Mutating a minibinder against bacterial single-stranded DNA-binding protein

A phenylalanine on a loop near the target's N terminus was the landmark of this site, with binder side chains gathered around it. The target was bacterial single-stranded DNA-binding protein, which coats exposed DNA strands during replication and repair.

Target sequence: MVAFNRVILAGNLVRDPEIRYLPSGLSVTSFAIAVNSRYRQNNELKEEVSYFDIVAFGKLGETCAEYLSKGRPVLVEGRLRQRRWESEGTKRSKIEVVAGGIQFLGGGPKSGGSEGEPGGTPTDTQEDDIPF

Starting binder, 74 residues: GEEEEEIVAEFEEMLRNAEDDPEALHRLLLKIIVRYLKTGSPGVLAIIRQIAEVYRKQGYSVIFDENSFAFIIQ

This is the structural model for those sequences.
Amino acid sequence: MVAFNRVILAGNLVRDPEIRYLPSGLSVTSFAIAVNSRYRQNNELKEEVSYFDIVAFGKLGETCAEYLSKGRPVLVEGRLRQRRWESEGTKRSKIEVVAGGIQFLGGGPKSGGSEGEPGGTPTDTQEDDIPF
Amino acid sequence: GEEEEEIVAEFEEMLRNAEDDPEALHRLLLKIIVRYLKTGSPGVLAIIRQIAEVYRKQGYSVIFDENSFAFIIQ
Repeated sequence: MVAFNRVILAGNLVRDPEIRYLPSGLSVTSFAIAVNSRYRQNNELKEEVSYFDIVAFGKLGETCAEYLSKGRPVLVEGRLRQRRWESEGTKRSKIEVVAGGIQFLGGGPKSGGSEGEPGGTPTDTQEDDIPF
Repeated sequence: GEEEEEIVAEFEEMLRNAEDDPEALHRLLLKIIVRYLKTGSPGVLAIIRQIAEVYRKQGYSVIFDENSFAFIIQ
């Protein structure tokens, strides 16, 4: 069987990354990005926002936790994963993007160069609004 | 300009070399997407559309939202 599942998203972090460590010592970093779509419909400018949960393991995740913060623009490449668990007897699930690569699209906190164009209208949303 | 034309030609050559290898094509797509996000180049966007069609010919379902950036291959 050949499985090829790839997701490539460009967006802005909606919150600072959260890093945790498994008993094995493997780090797990979580954050979400807002992907804004601006288009015209019936000669009106429309804007829609989609939110994607991102998880990154190991060094990639540690780099994200070190260099990324709310509002930062990134390109995320990875694959979709359904995470399932049980909470108080109720089965829960959500879809996450397991990052295989992340590219920082703007100036970072450790960048010494000037970046004159921060994201114009970043989307600020609460992290818990997962549609599934 | 002339620099964009050279970049587009380079990407087109790389596409020809990668189109039979989905993993190579994926790596190329990432490079081209980054260029498009920085430049807005119509020539670079046209190559992204070509890549989507190459994947579709291989039987993948491809969603490409040009109004934001989301490219999904299944």

Every complex described here was modelled, and every outcome was a prediction rather than a measurement.

At the start, target Phe4 lay among binder Pro22, Glu23, His26, Tyr55, Tyr60 and Ile73. The binder's second strand paired through its backbone with target Arg6, Ile8 and Ala10, while its second helix covered target Ile8, Leu75 and Glu77. Each design was made from, and compared with, the best one so far, called the incumbent. All mutations were in the binder.

1. Combining p.Lys31Arg with p.Tyr60Phe left predicted binding about the same. Position 31, in the second helix, had no lasting target contact as either lysine or arginine. At loop position 60, phenylalanine rested against target Phe4 as tyrosine had. The starting binder remained the incumbent.

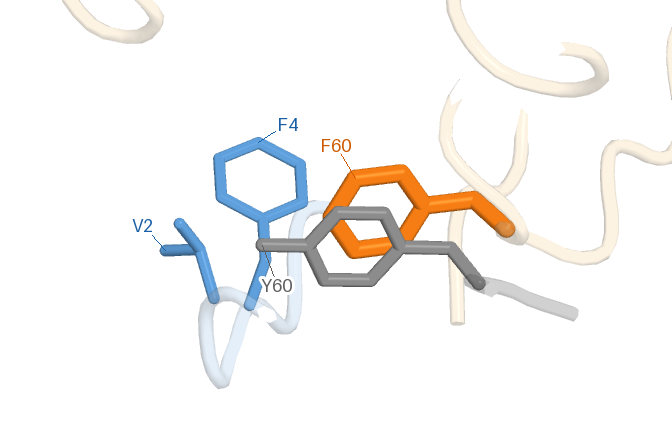
The p.Tyr60Phe mutation, with the old side chain gray, the new one orange, and target Val2 and Phe4 blue. In every panel, a dashed line is a polar contact in that particular model; a bond that most other predictions lack is treated as absent in the text.

2. With p.Leu37Asp, the binder was predicted to bind worse, and the mutation was dropped. Leu37, late in the second helix, had lain against target Ala10. The variant could not be placed reliably, so its contacts were unknown, but a carboxylate would plausibly be costly to bury beside this nonpolar patch.

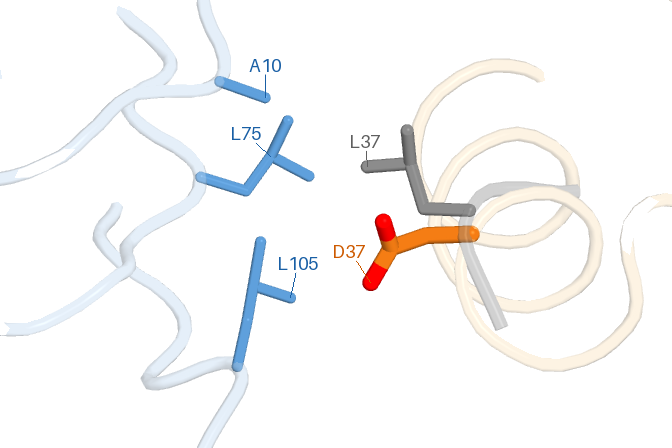
The p.Leu37Asp variant laid onto the earlier design's pose, near target Ala10, Leu75 and Leu105.

3. On its own, p.Tyr60Phe made no appreciable difference to predicted binding. The ring still met target Phe4, suggesting that the tyrosine hydroxyl contributed little. Binder Val34 also picked up a contact with target Leu105, but the incumbent stayed.

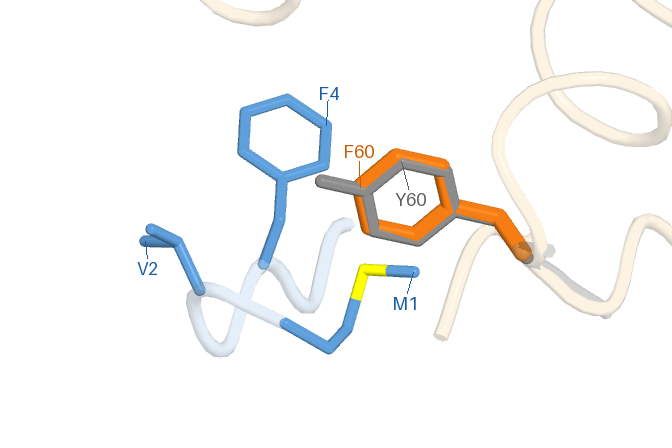
The p.Tyr60Phe mutation near target Met1, Val2 and Phe4, with the old binder laid onto the new pose.

4. After p.His26Ser, the design was about as likely to bind, by the model, and was not kept. In the second helix, His26 had touched target Phe4, Arg6, Ile8 and Glu77, hydrogen-bonding to the last. Serine reached only Arg6, while binder Asp65 gained a hydrogen bond to target Ser37. Either the histidine's contacts were worth little overall, or the new bond offset their loss.

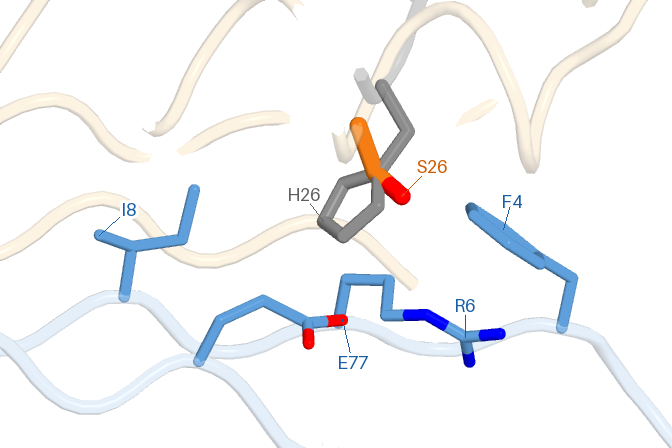
The p.His26Ser mutation among target Phe4, Arg6, Ile8 and Glu77.

5. Predicted binding was weaker with p.Leu29Tyr, so leucine was retained. Leu29 had reached from the second helix onto target Ile8. No trustworthy arrangement emerged for the variant, leaving it an inference that a bulky aromatic ring fitted this space poorly.

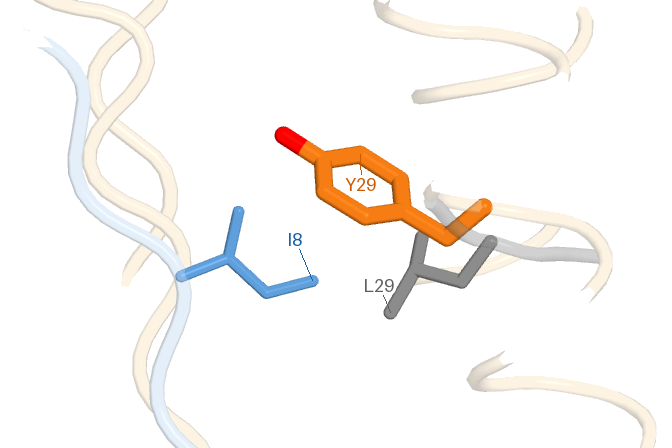
The p.Leu29Tyr mutation beside target Ile8.

6. With p.His26Val, the modelled interface improved, and this design became the incumbent. Valine stayed against target Phe4 and Glu77 but gave up the hydrogen bond and the contacts with Arg6 and Ile8. Binder Leu30 now also reached target Leu75. Since serine had brought no gain, smallness alone seemed insufficient; a compact nonpolar group may have suited the neighbouring target ring while being cheaper to bury than histidine.

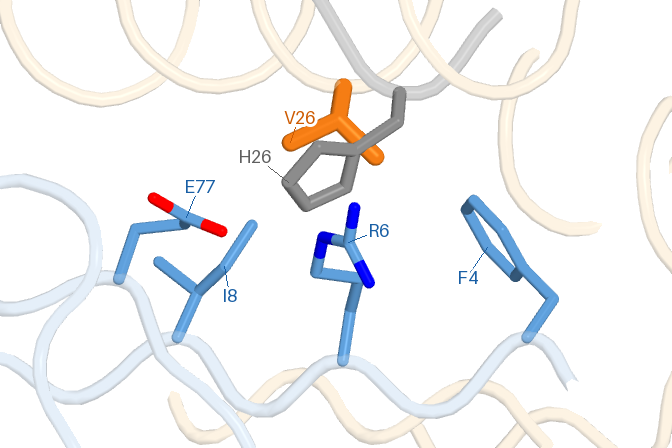
The p.His26Val mutation among target Phe4, Arg6, Ile8 and Glu77.

7. The pair p.Asn17Glu and p.Ile72Leu was predicted to bind better, and both were carried forward. Position 17, in the first helix, had no persistent target contact before or after. In the second strand, Ile72 had sat against target Val7, whereas leucine only grazed Arg6, Val7 and Leu80. Binder Glu23 also lost its contact with target Phe4. These contacts did not explain the gain, and neither mutation could be credited separately.

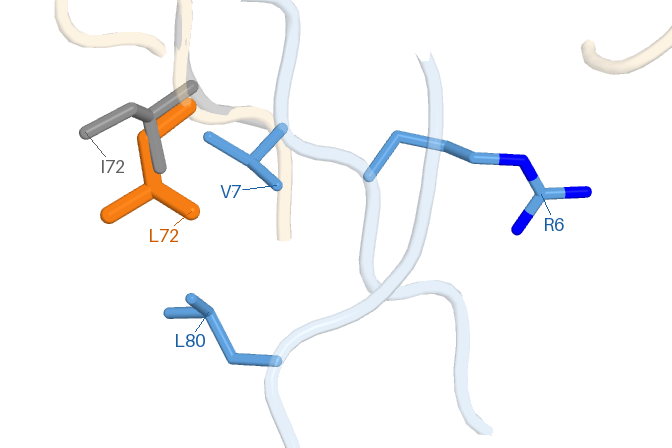
The p.Ile72Leu mutation near target Arg6, Val7 and Leu80.

8. Introducing p.Tyr60Met left the modelled interface no better or worse, and Tyr60 stayed. Methionine preserved the loop's contact with target Phe4. Together with the phenylalanine result, this suggested that a sizeable hydrophobic group sufficed here, aromatic or not.

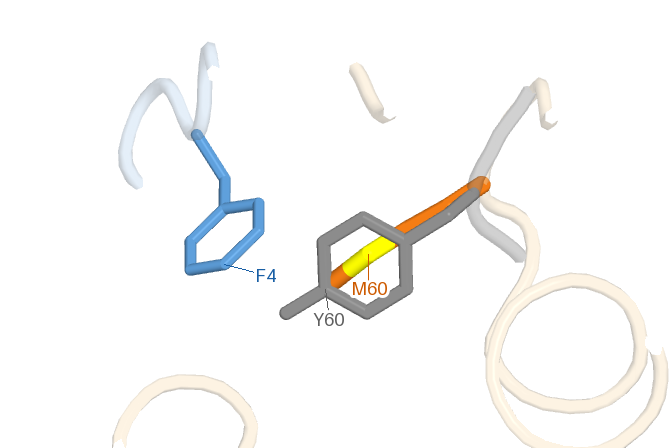
The p.Tyr60Met mutation beside target Phe4.

9. The design carrying p.Asn67Tyr was less likely to bind, by the model, and was discarded. In the incumbent, loop residue Asn67 had lain against target Arg38 and shared a backbone hydrogen bond with it. Tyrosine spread across target Asn36, Ser37 and Arg38, but the bond disappeared. The ring may have gained surface at the expense of a favorable loop shape.

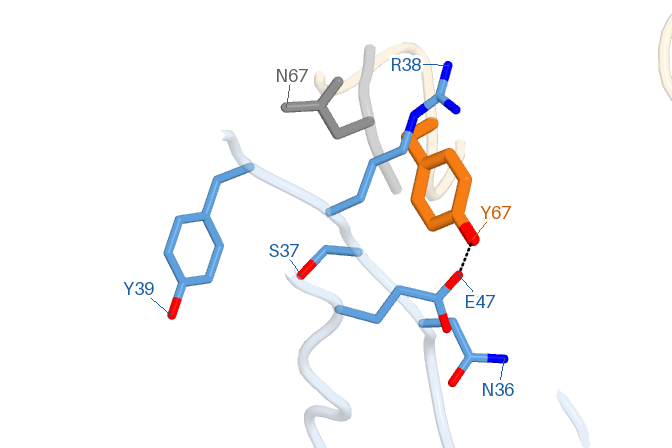
The p.Asn67Tyr mutation near target Asn36, Ser37, Arg38 and Tyr39.

10. Predicted binding became stronger with p.Leu30Val, giving a new incumbent. Valine kept this helix position's contacts with target Ile8, Leu75 and Glu77 and added Gln103, while binder Val26 gained target Arg6. Although valine generally favors helices less than leucine does, its shorter reach may have let the helix settle more snugly on the target's sheet.

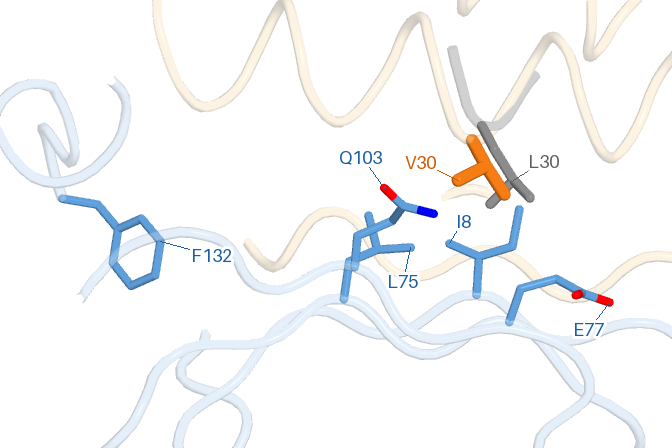
The p.Leu30Val mutation among target Ile8, Leu75, Glu77 and Gln103.

11. With p.Lys38Tyr, predicted binding held level and the incumbent stood. Lys38, in the second helix, had lacked a stable target partner; tyrosine hydrogen-bonded to the backbone of target Gly106. A peripheral bond like this may do little more than replace one to water.

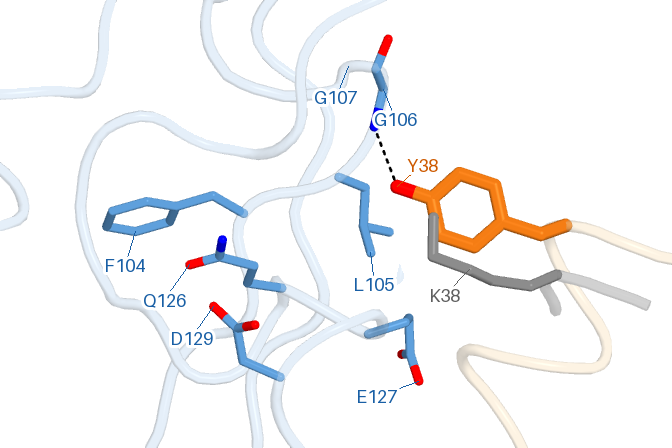
The p.Lys38Tyr mutation near target Phe104, Leu105, Gly106 and Gly107.

12. At the same position, p.Lys38Arg was predicted to bind about as well as the incumbent and was not adopted. Arginine preserved the positive charge and only brushed target Phe104 and Leu105. This position appeared tolerant, with little to offer through either replacement.

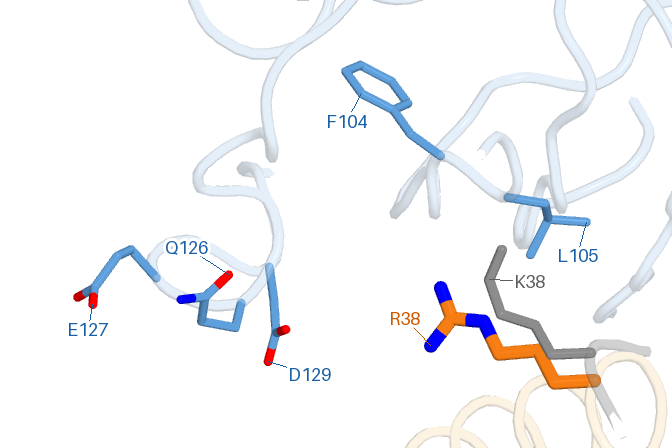
The p.Lys38Arg mutation near target Phe104 and Leu105.

13. When p.Asn67Phe and p.Ala70Ile were combined, the modelled interface deteriorated, and neither was kept. Asn67 had rested on target Ser37 and Arg38, whereas phenylalanine merely skimmed Asn36 and Arg38. In the second strand, isoleucine replaced alanine's faint contacts with target Ile8 and Leu9 with firmer ones to Leu9 and Val35. Binder Leu72 also gained target Val7. The earlier tyrosine result made the ring at 67 a suspect, but Ile70 was never tested alone.

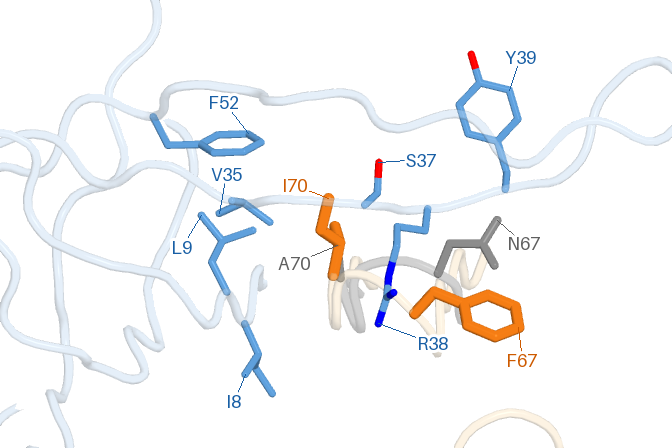
The p.Ala70Ile and p.Asn67Phe mutations near target Ile8, Leu9, Val35, Ser37 and Arg38.

14. Together, p.Leu37Tyr and p.Phe71Trp weakened predicted binding and were set aside. Leu37 had made glancing contacts, including with target Ala10, Leu75 and Leu105; tyrosine leaned on Leu105. Tryptophan preserved the second strand's packing and backbone bond with target Ile8, and binder Phe69 gained a backbone bond to target Ala10. The contacts offered no clear cause, though either larger ring might have introduced strain.

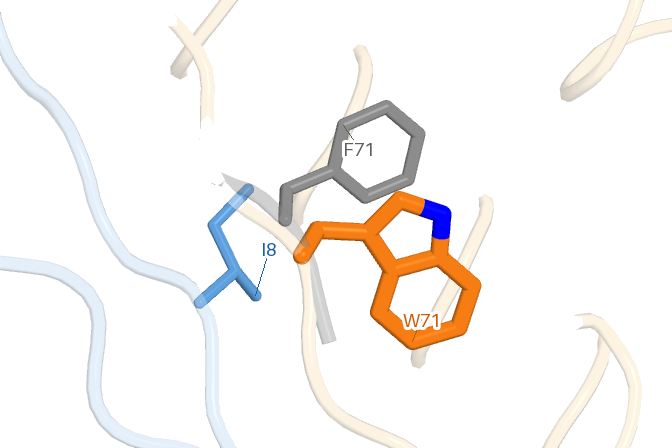
The p.Phe71Trp mutation beside target Ile8.

15. The p.Glu23Gln design was predicted to bind worse, so glutamate stayed. From the second helix, Glu23 had formed a salt bridge with target Arg6, which glutamine reduced to a hydrogen bond. Because the two side chains are nearly the same size, the comparison pointed to the negative charge as the useful feature.

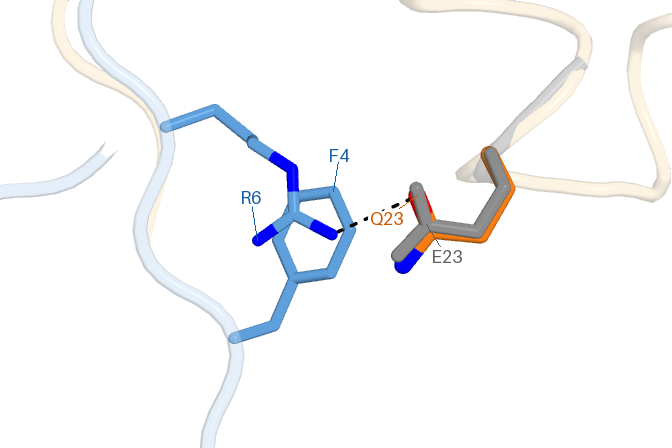
The p.Glu23Gln mutation beside target Phe4 and Arg6.

16. With p.Asn67Gly, the binder was more likely to bind, by the model, and took over as incumbent. Asparagine's packing against target Ser37 and Arg38 gave way to a backbone hydrogen bond with Arg38, as seen in an earlier incumbent. Binder Asp65 also gained a hydrogen bond to target Ser37. Glycine permits backbone angles that aromatic residues rarely adopt, so loop geometry could account for all the results at this position.

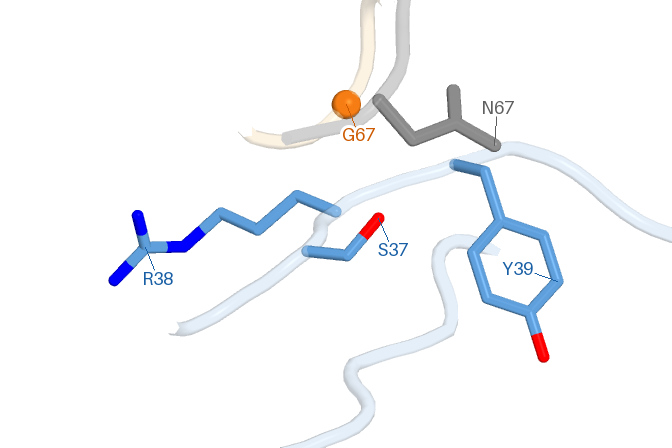
The p.Asn67Gly mutation near target Ser37, Arg38 and Tyr39.

17. The charge reversal p.Glu3Arg left predicted binding essentially unchanged and was not retained. Neither side chain engaged the target consistently from this spot in the first helix, which probably explained the indifference to charge.

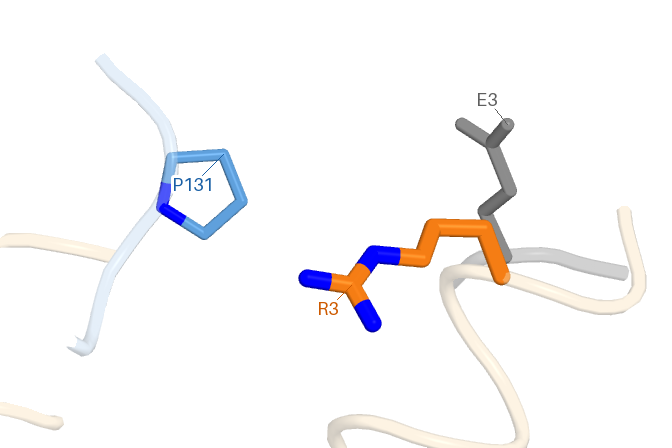
The p.Glu3Arg mutation, shown with target Pro131.

18. With p.Leu29Phe, predicted binding was far weaker, and the incumbent held. Phenylalanine touched target Ile8 just as leucine had, so the contacts alone did not account for the drop. Read alongside the tyrosine result, it suggested that ring size or shape was the problem, even without a hydroxyl. A rigid ring might have disturbed the helix's seating or the binder's own core.

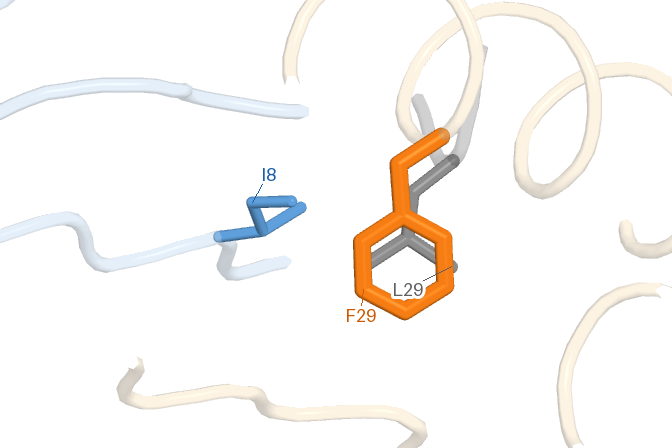
The p.Leu29Phe mutation beside target Ile8.

19. The p.Val34Ala design was about as likely to bind as the incumbent, by the model, and valine was kept. Val34, in the second helix, had lain against target Gln103 and Leu105. Alanine made only light contact with those residues and Leu75, and binder Val30 lost target Gln103. This edge of the patch apparently contributed little.

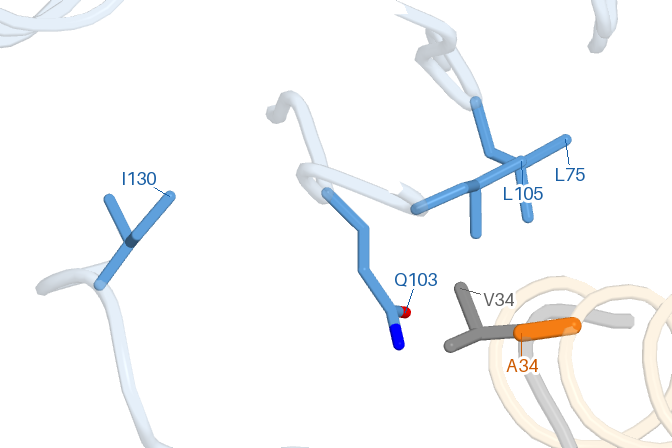
The p.Val34Ala mutation near target Leu75, Gln103 and Leu105.

The best overall was design 16, which was predicted to bind far better than the starting binder and had a confidently modelled interface. It carried p.Asn17Glu, p.His26Val, p.Leu30Val, p.Asn67Gly and p.Ile72Leu.

Final binder: GEEEEEIVAEFEEMLREAEDDPEALVRLLVKIIVRYLKTGSPGVLAIIRQIAEVYRKQGYSVIFDEGSFAFLIQ

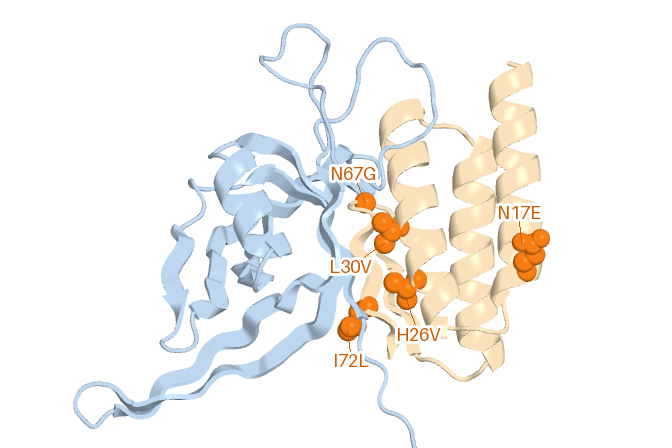
The whole final complex, with the target pale blue, the binder pale orange, and side chains that differ from the start as orange spheres.

The predictions favored a binder that paired a strand with the target's sheet and laid compact aliphatic side chains across its face. Binder Phe71 and Ile73 supplied backbone bonds to target Ile8 and Arg6. On the binder's helix, the preferred residues were valine at 26 beside target Phe4, leucine at 29 on Ile8, and valine at 30 over Ile8, Leu75 and Glu77. Binder Ile33, never varied, shared that patch.

Around this core, the models favored a negative charge at binder position 23 facing target Arg6, and glycine at 67 for backbone bonding to target Arg38. Binder position 60 accepted tyrosine, phenylalanine or methionine against target Phe4, and the changes tried at binder positions 3, 34 and 38 mattered little. What the predictions disfavored in the binder was an aromatic ring at 29 above all, along with a ring at 67, aspartate at 37, the combination of Tyr37 and Trp71, and loss of the charge at 23.